# A minibinder on the helical face of a CinA family protein

The surface this binder covers is mostly helical, a floor of alanines, glycines and prolines with charged side chains along its rim and a strand at one edge. It belongs to a CinA family protein from Streptosporangiaceae, and the 67-residue minibinder meets it with strands and loops. All structures and effects described here are computed predictions and may not reflect real binding.

Target sequence: MIALLAGRGETVAVAESLTAGLIGAALTTPPGASAAFTGGVLSYATELKRRLLGVPSDLLEREGAVHPGVAAAMAAGVRELTGATYGLAATGVAGPDPQDGKPVGTVHLAVSGPAGRVWHRDLHLNGTREEIRRCTANEAVDLLRAALEPSPEEHSG

Starting binder: PRFGRYILMPAEDAEELARMLADYDPDNPPLQVPYEGLIVLLVAERNVDLGDRLAKRFPGAEISSSR

This is the structural model for those sequences.
């Protein structure tokens, strides 16, 4: 992933909640990550999503932090905050208890890119807290890969 | 970008409103996210008043008003 971004002269930043740094760790496992990985925010507390990343307060109040609009705003916010080409965000319920009226395993992923483009993915995961967090990080990296690839369906429009 | 509003609306309407807001303020475009068969449109904080007024042209829009 990092080599692909670096070869394009592009960068990525992360906004993590339930994953608490696992996405950044996955992206930086290969050596040379400083060429493309900018950094990120661990917006674990809901208020930090609003304060640091500009997630709208009405959305957080009405829907809670586990919502696809929250993931999208987090991704856009971290992209703006860091100046990265892409922002990659995850929010969801790792368990063991439900959160924000959402069952364990509810996860929303987003990538924010140039020209206001957003890629999104909704997950309904099963497993332990550790398994959900790890699967979320893997799916986040995969969504970023999908955002970097041309899609045949994008050309049909 | 800081977002100040979300609006829930059908996808065709969301795309039209998003285009109008992006034409008005190309530096602060809205974002569109699918949600339960509709679109969540995230409106930049600086464009909330315009976004709210324009959204009234779309009968299916649910504005999370300041009320």
């Amino acid at each position: 992933m990092i080599a692909l971004l670096a070869g394009r002269g592009e960068t990525v930043a992360v906004a993590e909640s339930l994953t608490a740094g696992l996405i950044g760790a996955a992206l930086t496992t290969p050596p040379g990550a400083s060429a493309a990985f900018t950094g990120g925010v661990l917006s674990y507390a809901t208020e930090l999503k609003r304060r640091l990343l500009g997630v709208p307060s009405d959305l957080l109040e009405r829907e809670g932090a586990v919502h696809p609009g929250v993931a999208a705003a987090m991704a856009a916010g971290v992209r703006e905050l860091t100046g990265a080409t892409y922002g990659l965000a995850a929010t969801g319920v790792a368990g063991p208890d439900p959160q924000d009226g959402k069952p364990v395993g509810t996860v929303h992923l987003a990538v924010s890119g140039p020209a206001g483009r957003v890629w999104h993915r909704d997950l309904h995961l099963n497993g332990t807290r550790e398994e959900i967090r790890r699967c979320t990080a893997n799916e986040a990296v995969d969504l970023l890969r999908a955002a970097l690839e041309p899609s045949p369906e994008e050309h049909s429009g | 970008p800081r977002f100040g509003r979300y609006i829930l609306m059908p996808a065709e309407d969301a795309e039209e409103l998003a285009r109008m807001l992006a034409d008005y303020d190309p530096d602060n475009p809205p974002l569109q996210v699918p949600y339960e068969g509709l679109i969540v449109l995230l409106v930049a904080e600086r464009n909330v008043d315009l976004g709210d007024r324009l959204a009234k042209r779309f009968p299916g829009a649910e504005i999370s008003s300041s009320r």

Each variant is built on and compared with the reference, the best design up to that point. Substitutions are always in the binder.

## The strands across the site

With Tyr6Trp/Pro34Ala, the binder is expected to bind far less tightly. In the reference, Tyr6 lies against target Asp58, Leu59 and Arg62 and hydrogen-bonds to the arginine, while Pro34 rests on target His120. The variant has no reliable placement, perhaps because both ends of the site are disturbed at once.

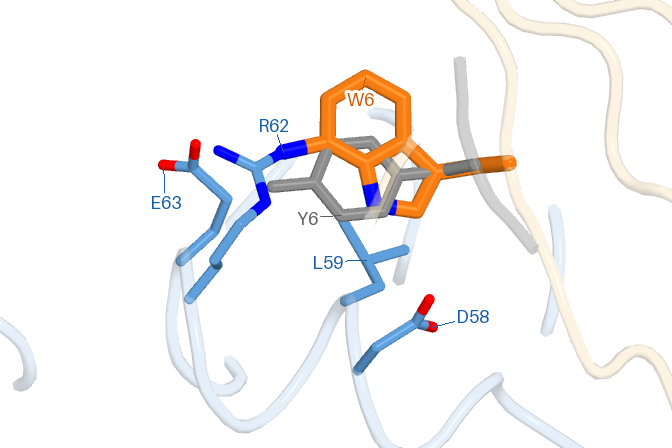
Tyr6Trp near target Asp58, Leu59, Arg62 and Glu63, with the old side chain gray, the new one orange and target residues blue. The close-ups each come from a single predicted structure, whose polar contacts are dashed; the text goes by what most predictions agree on, which may be fewer bonds.

The Tyr6Met/Leu31Phe form is predicted to grip the target much less tightly. Methionine lacks tyrosine's ring and hydroxyl, and phenylalanine adds bulk where Leu31 meets target Gly116 and Val118. Either could explain the uncertain docking.

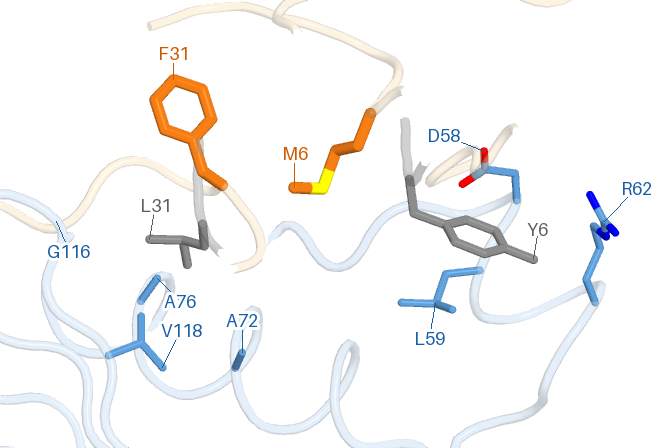
Tyr6Met/Leu31Phe overlaid on the reference pose, with target Asp58, Leu59, Arg62, Gly116 and Val118.

Tyr6Lys/Leu42Glu makes predicted binding far weaker, with no dependable pose. Leu42 covers target Gly69, Ala72 and Ala73, which offer a carboxylate nothing to pair with. Lysine could reach target Asp58, but would also approach the like charge of Arg62.

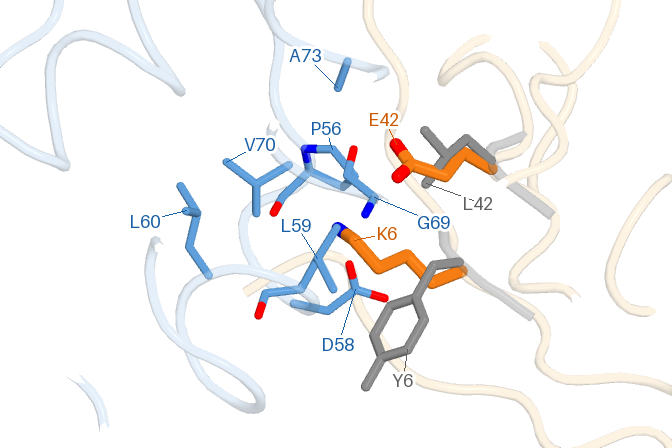
Tyr6Lys/Leu42Glu overlaid on the reference pose, near target Asp58, Leu59, Gly69 and Ala73.

I'd call Pro34Tyr/Leu42Tyr a heavy loser for predicted binding. Large rings replace the compact groups facing target His120 and the alanine floor. Crowding is plausible, though the complex is too uncertain to show it.

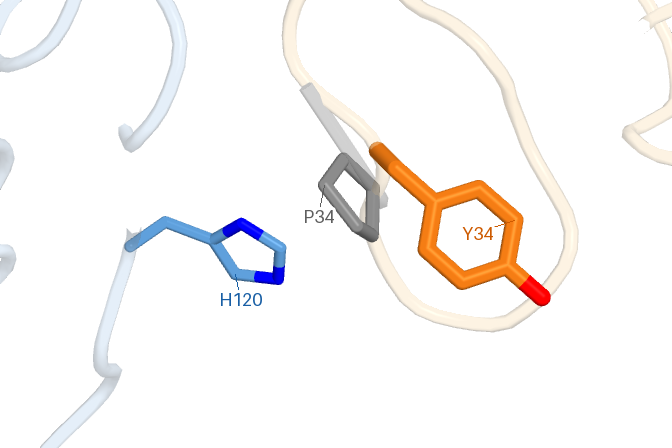
Pro34Tyr overlaid on the reference pose, beside target His120.

## The rim and the chain ends

With Pro1Leu/Ser64Arg, the binder is expected to bind less tightly, and its position becomes uncertain. Pro1 sits against target Glu80, while Ser64 hydrogen-bonds to target Asp58 and touches Arg62. An arginine there gives up the short hydroxyl and may be repelled by Arg62.

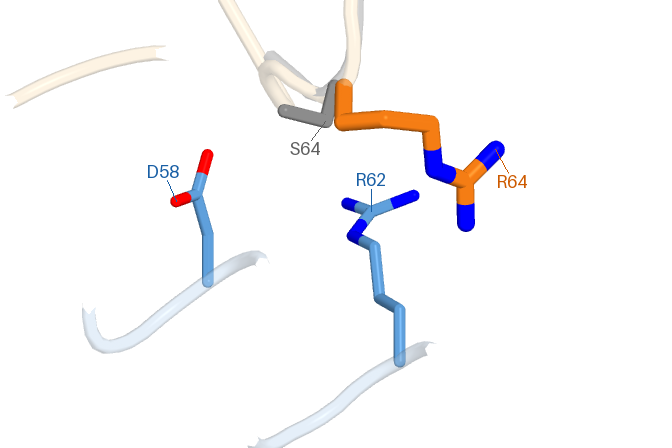
Ser64Arg beside target Asp58 and Arg62.

The Pro29Arg/Gln32Lys form is modelled to hold the target far more loosely. The original residues only graze target Gly116 and Val118, so lost contacts hardly explain the failure to settle. Added charge beside a nonpolar patch, or a floppier loop, might.

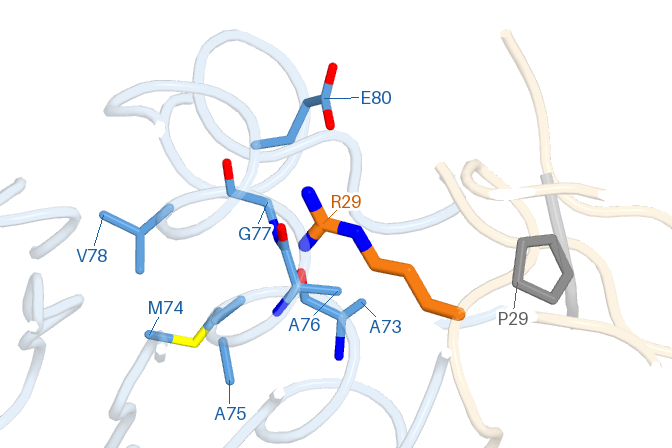
Pro29Arg overlaid on the reference pose, with target residues including Ala73, Ala76 and Glu80.

Arg5Met/Tyr6Met makes binding much weaker in the prediction, again without a trustworthy pose. It removes both Arg5's salt bridge to target Asp58 and the tyrosine ring next door. Every variant lacking Tyr6 has fared badly, though each carries a second change.

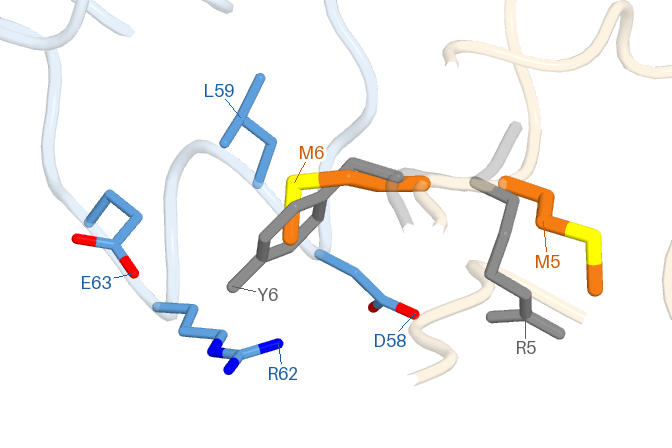
Arg5Met/Tyr6Met near target Asp58, Leu59, Arg62 and Glu63.

I'd call Pro1Met/Phe3Ala a winner for predicted binding, and it becomes the reference. Phe3 covered target Pro56, Ala73 and Ala76 and made a backbone hydrogen bond to Gly54; Ala3 keeps only Pro56. Binder Arg2 also loses its hydrogen bonds to the backbone of target Arg50 and Arg51.

In exchange, Met1 forms a backbone hydrogen bond with target Ala76, replacing proline's contact with Glu80. I suspect that shedding the rings lets the N-terminus settle differently.

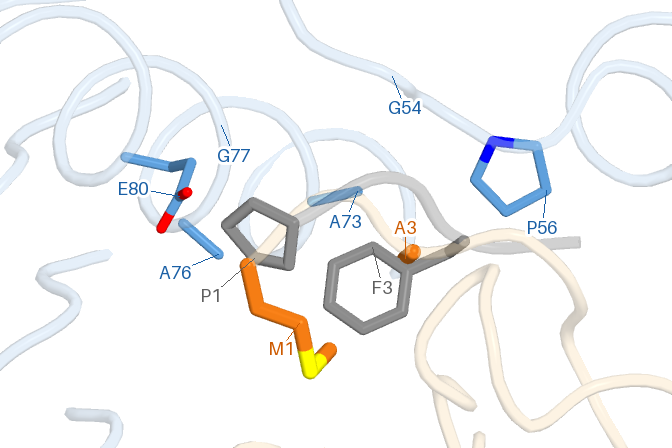
Pro1Met/Phe3Ala near target Gly54, Pro56, Ala73, Ala76 and Glu80.

With Pro29Gly/Leu31Met, binding is expected to be far looser, and no clear pose emerges. Pro29 skims target Ala115 and Gly116, and Leu31 lies on Gly116 and Val118. Both replacements are more flexible, which may unsettle this edge.

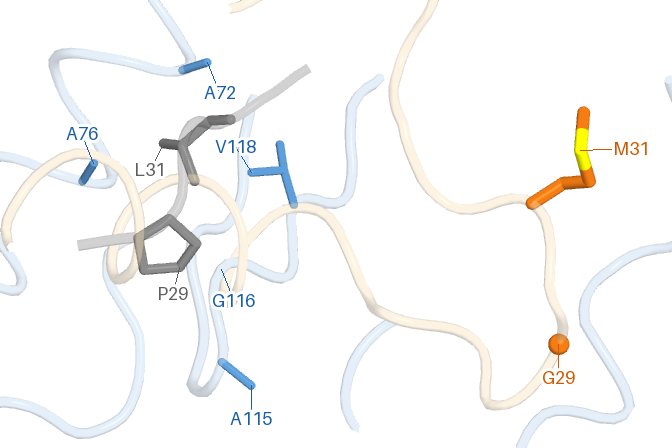
Pro29Gly/Leu31Met overlaid on the reference pose, near target Ala115, Gly116 and Val118.

The Arg5Ala/Leu38Arg form is predicted to grip more tightly, and both substitutions carry forward. Ala5 merely brushes target Pro56, but the binder's C-terminal Arg67 takes over the salt bridge to target Asp58. Binder Arg2 leaves target Gly54, and position 38 has no lasting contact before or after. The aspartate may prefer its new partner, though an indirect effect of Arg38 is also possible.

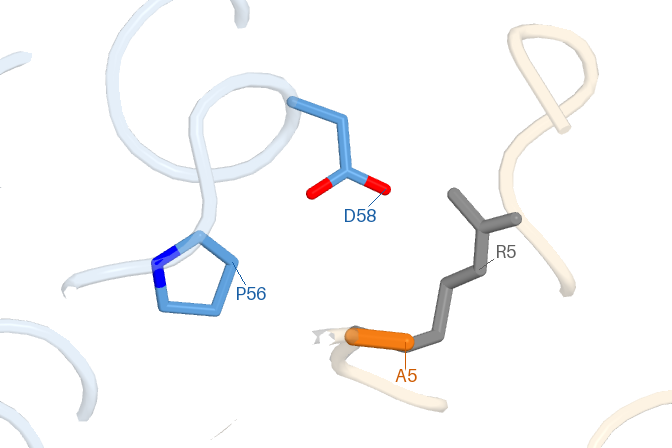
Arg5Ala beside target Pro56 and Asp58.

Ala3Ser/Leu42Val/Arg67Asn makes modelled binding far weaker. The binder docks differently: position 3 leaves target Pro56 to graze His120, position 42 moves from Ala72 and Ala73 to Val118, and position 67 trades the Asp58 salt bridge for contact with Glu154. Changing these anchors together probably costs the original register.

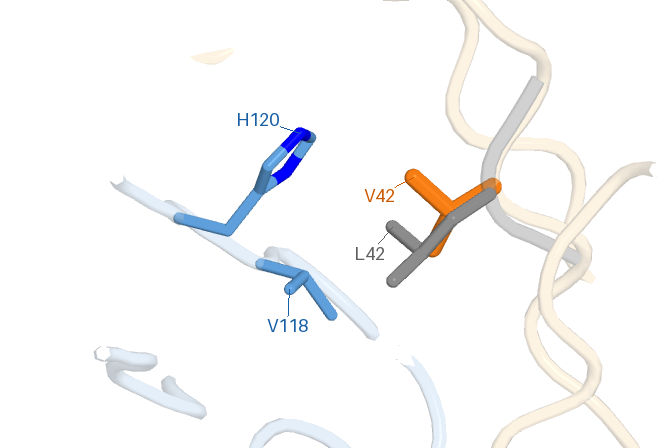
Leu42Val near target Val118 and His120, with the old binder overlaid on the new pose.

## The second helix and the loops

I'd call Asp49Glu/Lys56Arg about neutral for predicted binding, so the reference stands. Both substitutions preserve charge in the binder's second helix, and neither position keeps any contact with the target.

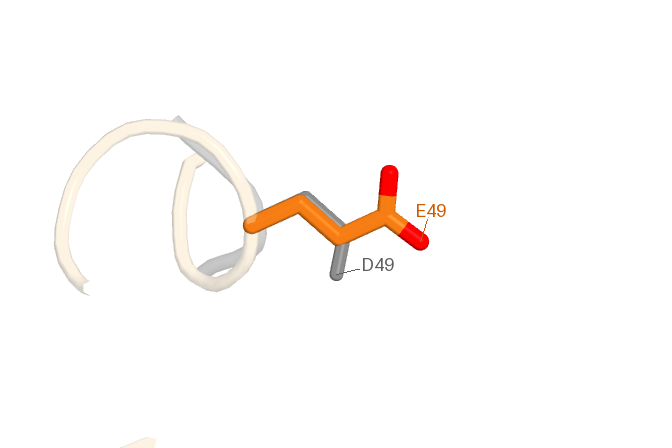
Asp49Glu, with no target residue near enough to draw.

With Pro29Val/Asp49Glu/Gly51Ala, the binder is expected to bind more tightly, and this becomes the reference. Where proline only skimmed target Ala115 and Gly116, valine packs against them, a natural match for a small nonpolar patch. The other positions remain off the interface. Alanine could nevertheless steady the helix, so valine cannot take sole credit.

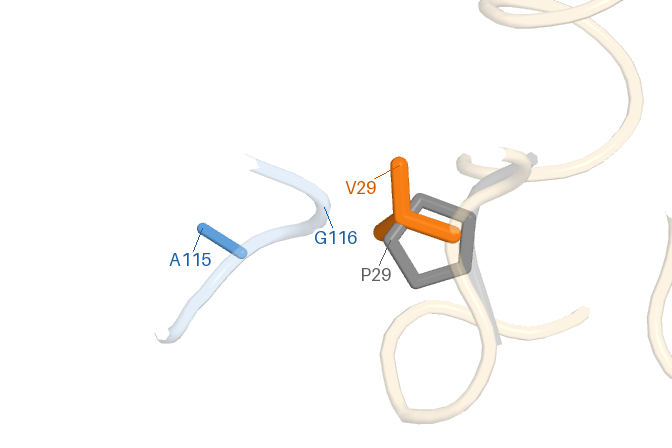
Pro29Val beside target Ala115 and Gly116.

The Arg2Pro/Pro30Ala form is predicted to grip far less tightly and cannot be placed reliably. Arg2 by now hydrogen-bonds to the backbone of target Leu52, and proline can offer neither a side-chain donor nor an amide hydrogen. Pro30 hardly reaches target Gly116, but may shape its own loop.

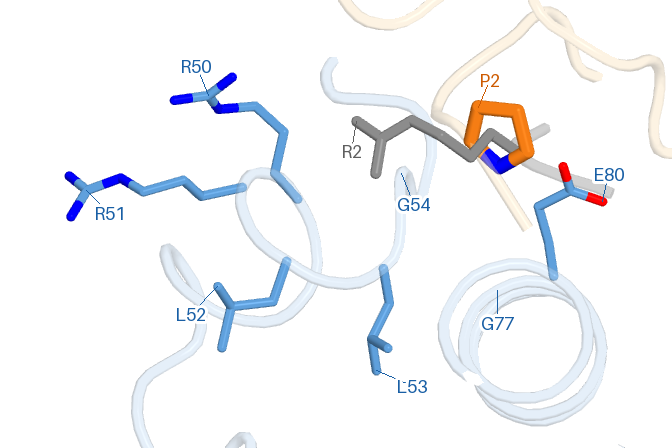
Arg2Pro overlaid on the reference pose, near target Arg50, Arg51, Leu52 and Gly54.

## The alanine floor and its borders

Leu42Tyr/Ser66Ala makes predicted binding much weaker, leaving the pose undefined. Ser66 only grazes target Asp58, so I suspect the tyrosine, which may be too large and polar for leucine's seat on target Ala72 and Ala73.

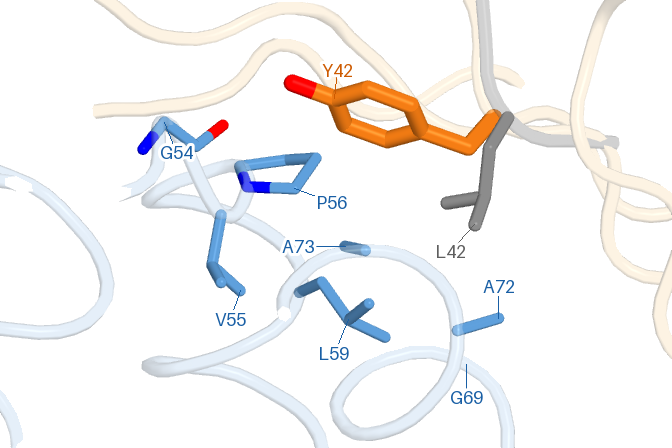
Leu42Tyr overlaid on the reference pose, near target Pro56, Leu59, Ala72 and Ala73.

I'd call Leu42Ser/Glu62Asn a big loser for modelled binding. Binder Glu62 has no persistent target contact, whereas serine at 42 would leave the target's alanines poorly covered. That is the likelier reason no firm pose appears.

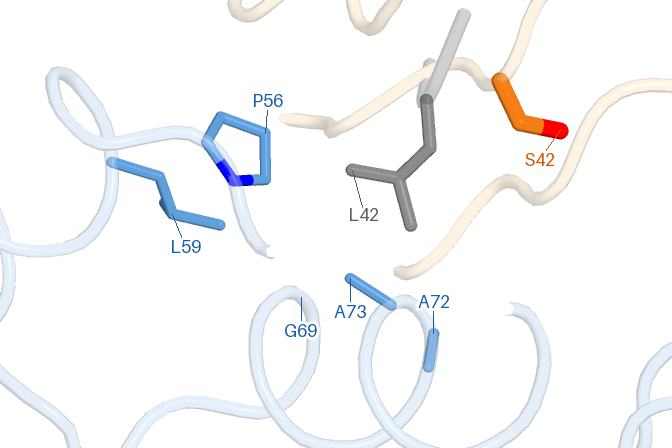
Leu42Ser near target Gly69, Ala72 and Ala73.

With Val33Ala/Leu42Ala, the binder is expected to bind far less tightly, with doubtful docking. The substitutions trim the side chains covering target Pro68, Ala72 and Ala73. Nonpolar character alone seems insufficient; these positions probably need reach too.

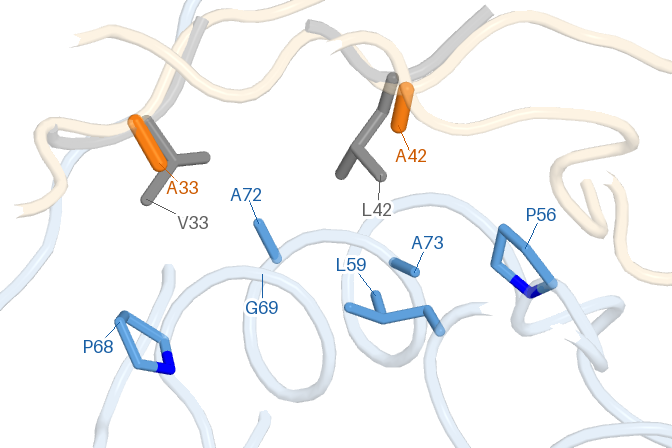
Val33Ala/Leu42Ala overlaid on the reference pose, near target Pro68, Ala72 and Ala73.

The Val29Ser/Val40Tyr/Ser64His form is predicted to hold the target much more weakly. Val40 only brushed target His67 and Gly69, while Tyr40 packs against Leu59, Glu63 and His67 and hydrogen-bonds to Glu63. Binder Gln32 and Val33 also gain contacts with target His120, and Val33 with Gly69.

However, Ser29 loosens from target Ala115 and Gly116, and His64 shifts from Asp58 to Arg62. Binder Pro34 leaves target His120, and the Arg67 salt bridge disappears. The gains apparently cannot repay these losses.

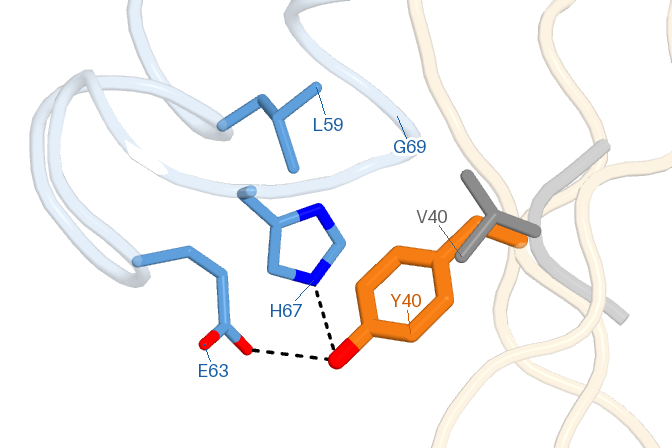
Val40Tyr near target Leu59, Glu63, His67 and Gly69.

Ala3Phe/Lys56Arg makes binding far weaker in the prediction. Phenylalanine recovers its old contacts with target Gly54, Ala73 and Ala76, and binder Leu42 regains Gly69. But Met1 loses its hydrogen bond to target Ala76, and Val29 lifts off Ala115 and Gly116. Since Lys56Arg lies off the interface and was part of a neutral pair, the ring is the likely cause.

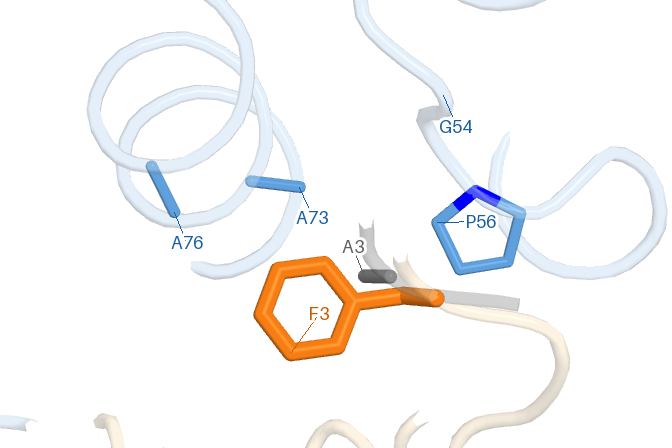
Ala3Phe near target Gly54, Pro56, Ala73 and Ala76.

## The whole interface

The best design overall carries Pro1Met/Phe3Ala/Arg5Ala/Pro29Val/Leu38Arg/Asp49Glu/Gly51Ala. It is predicted to bind far better than the start, with a confidently modelled interface.

Final binder: MRAGAYILMPAEDAEELARMLADYDPDNVPLQVPYEGRIVLLVAERNVELADRLAKRFPGAEISSSR

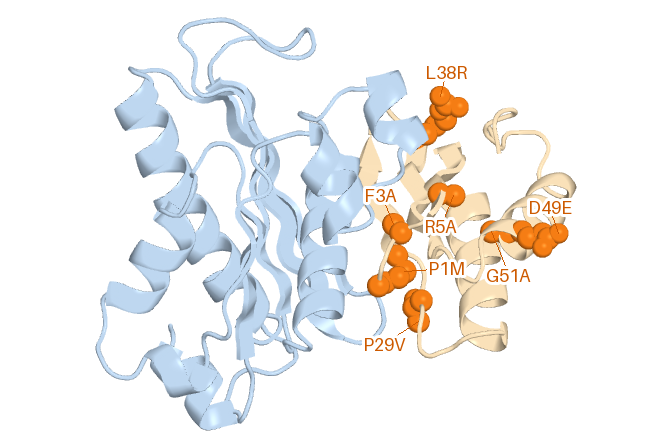
The final complex, with the target pale blue, the binder pale orange and side chains changed from the start as orange spheres.

The predictions favor moderately sized nonpolar side chains over the target's flat, small-residue surface: Leu42 on Ala72 and Ala73, Val33 on Pro68, Val29 and Leu31 around Gly116, and Pro34 on His120. At the rim they favor keeping binder Tyr6 against target Asp58 and Leu59, and Tyr35, itself never varied, against His67 and Pro68 with a hydrogen bond to Glu63. Target Asp58 is served by a small Ser64 and a positive Arg67. At the N-terminus, a small Ala3 on target Pro56 accompanies hydrogen bonds from Met1 and Arg2 to the backbone of target Ala76 and Leu52.

The predictions disfavor charged, polar, larger or smaller replacements for Leu42, a bulky ring at position 3, proline at position 2, and new contacts bought at the expense of existing anchors. Because every variant combines substitutions, these preferences remain inferences.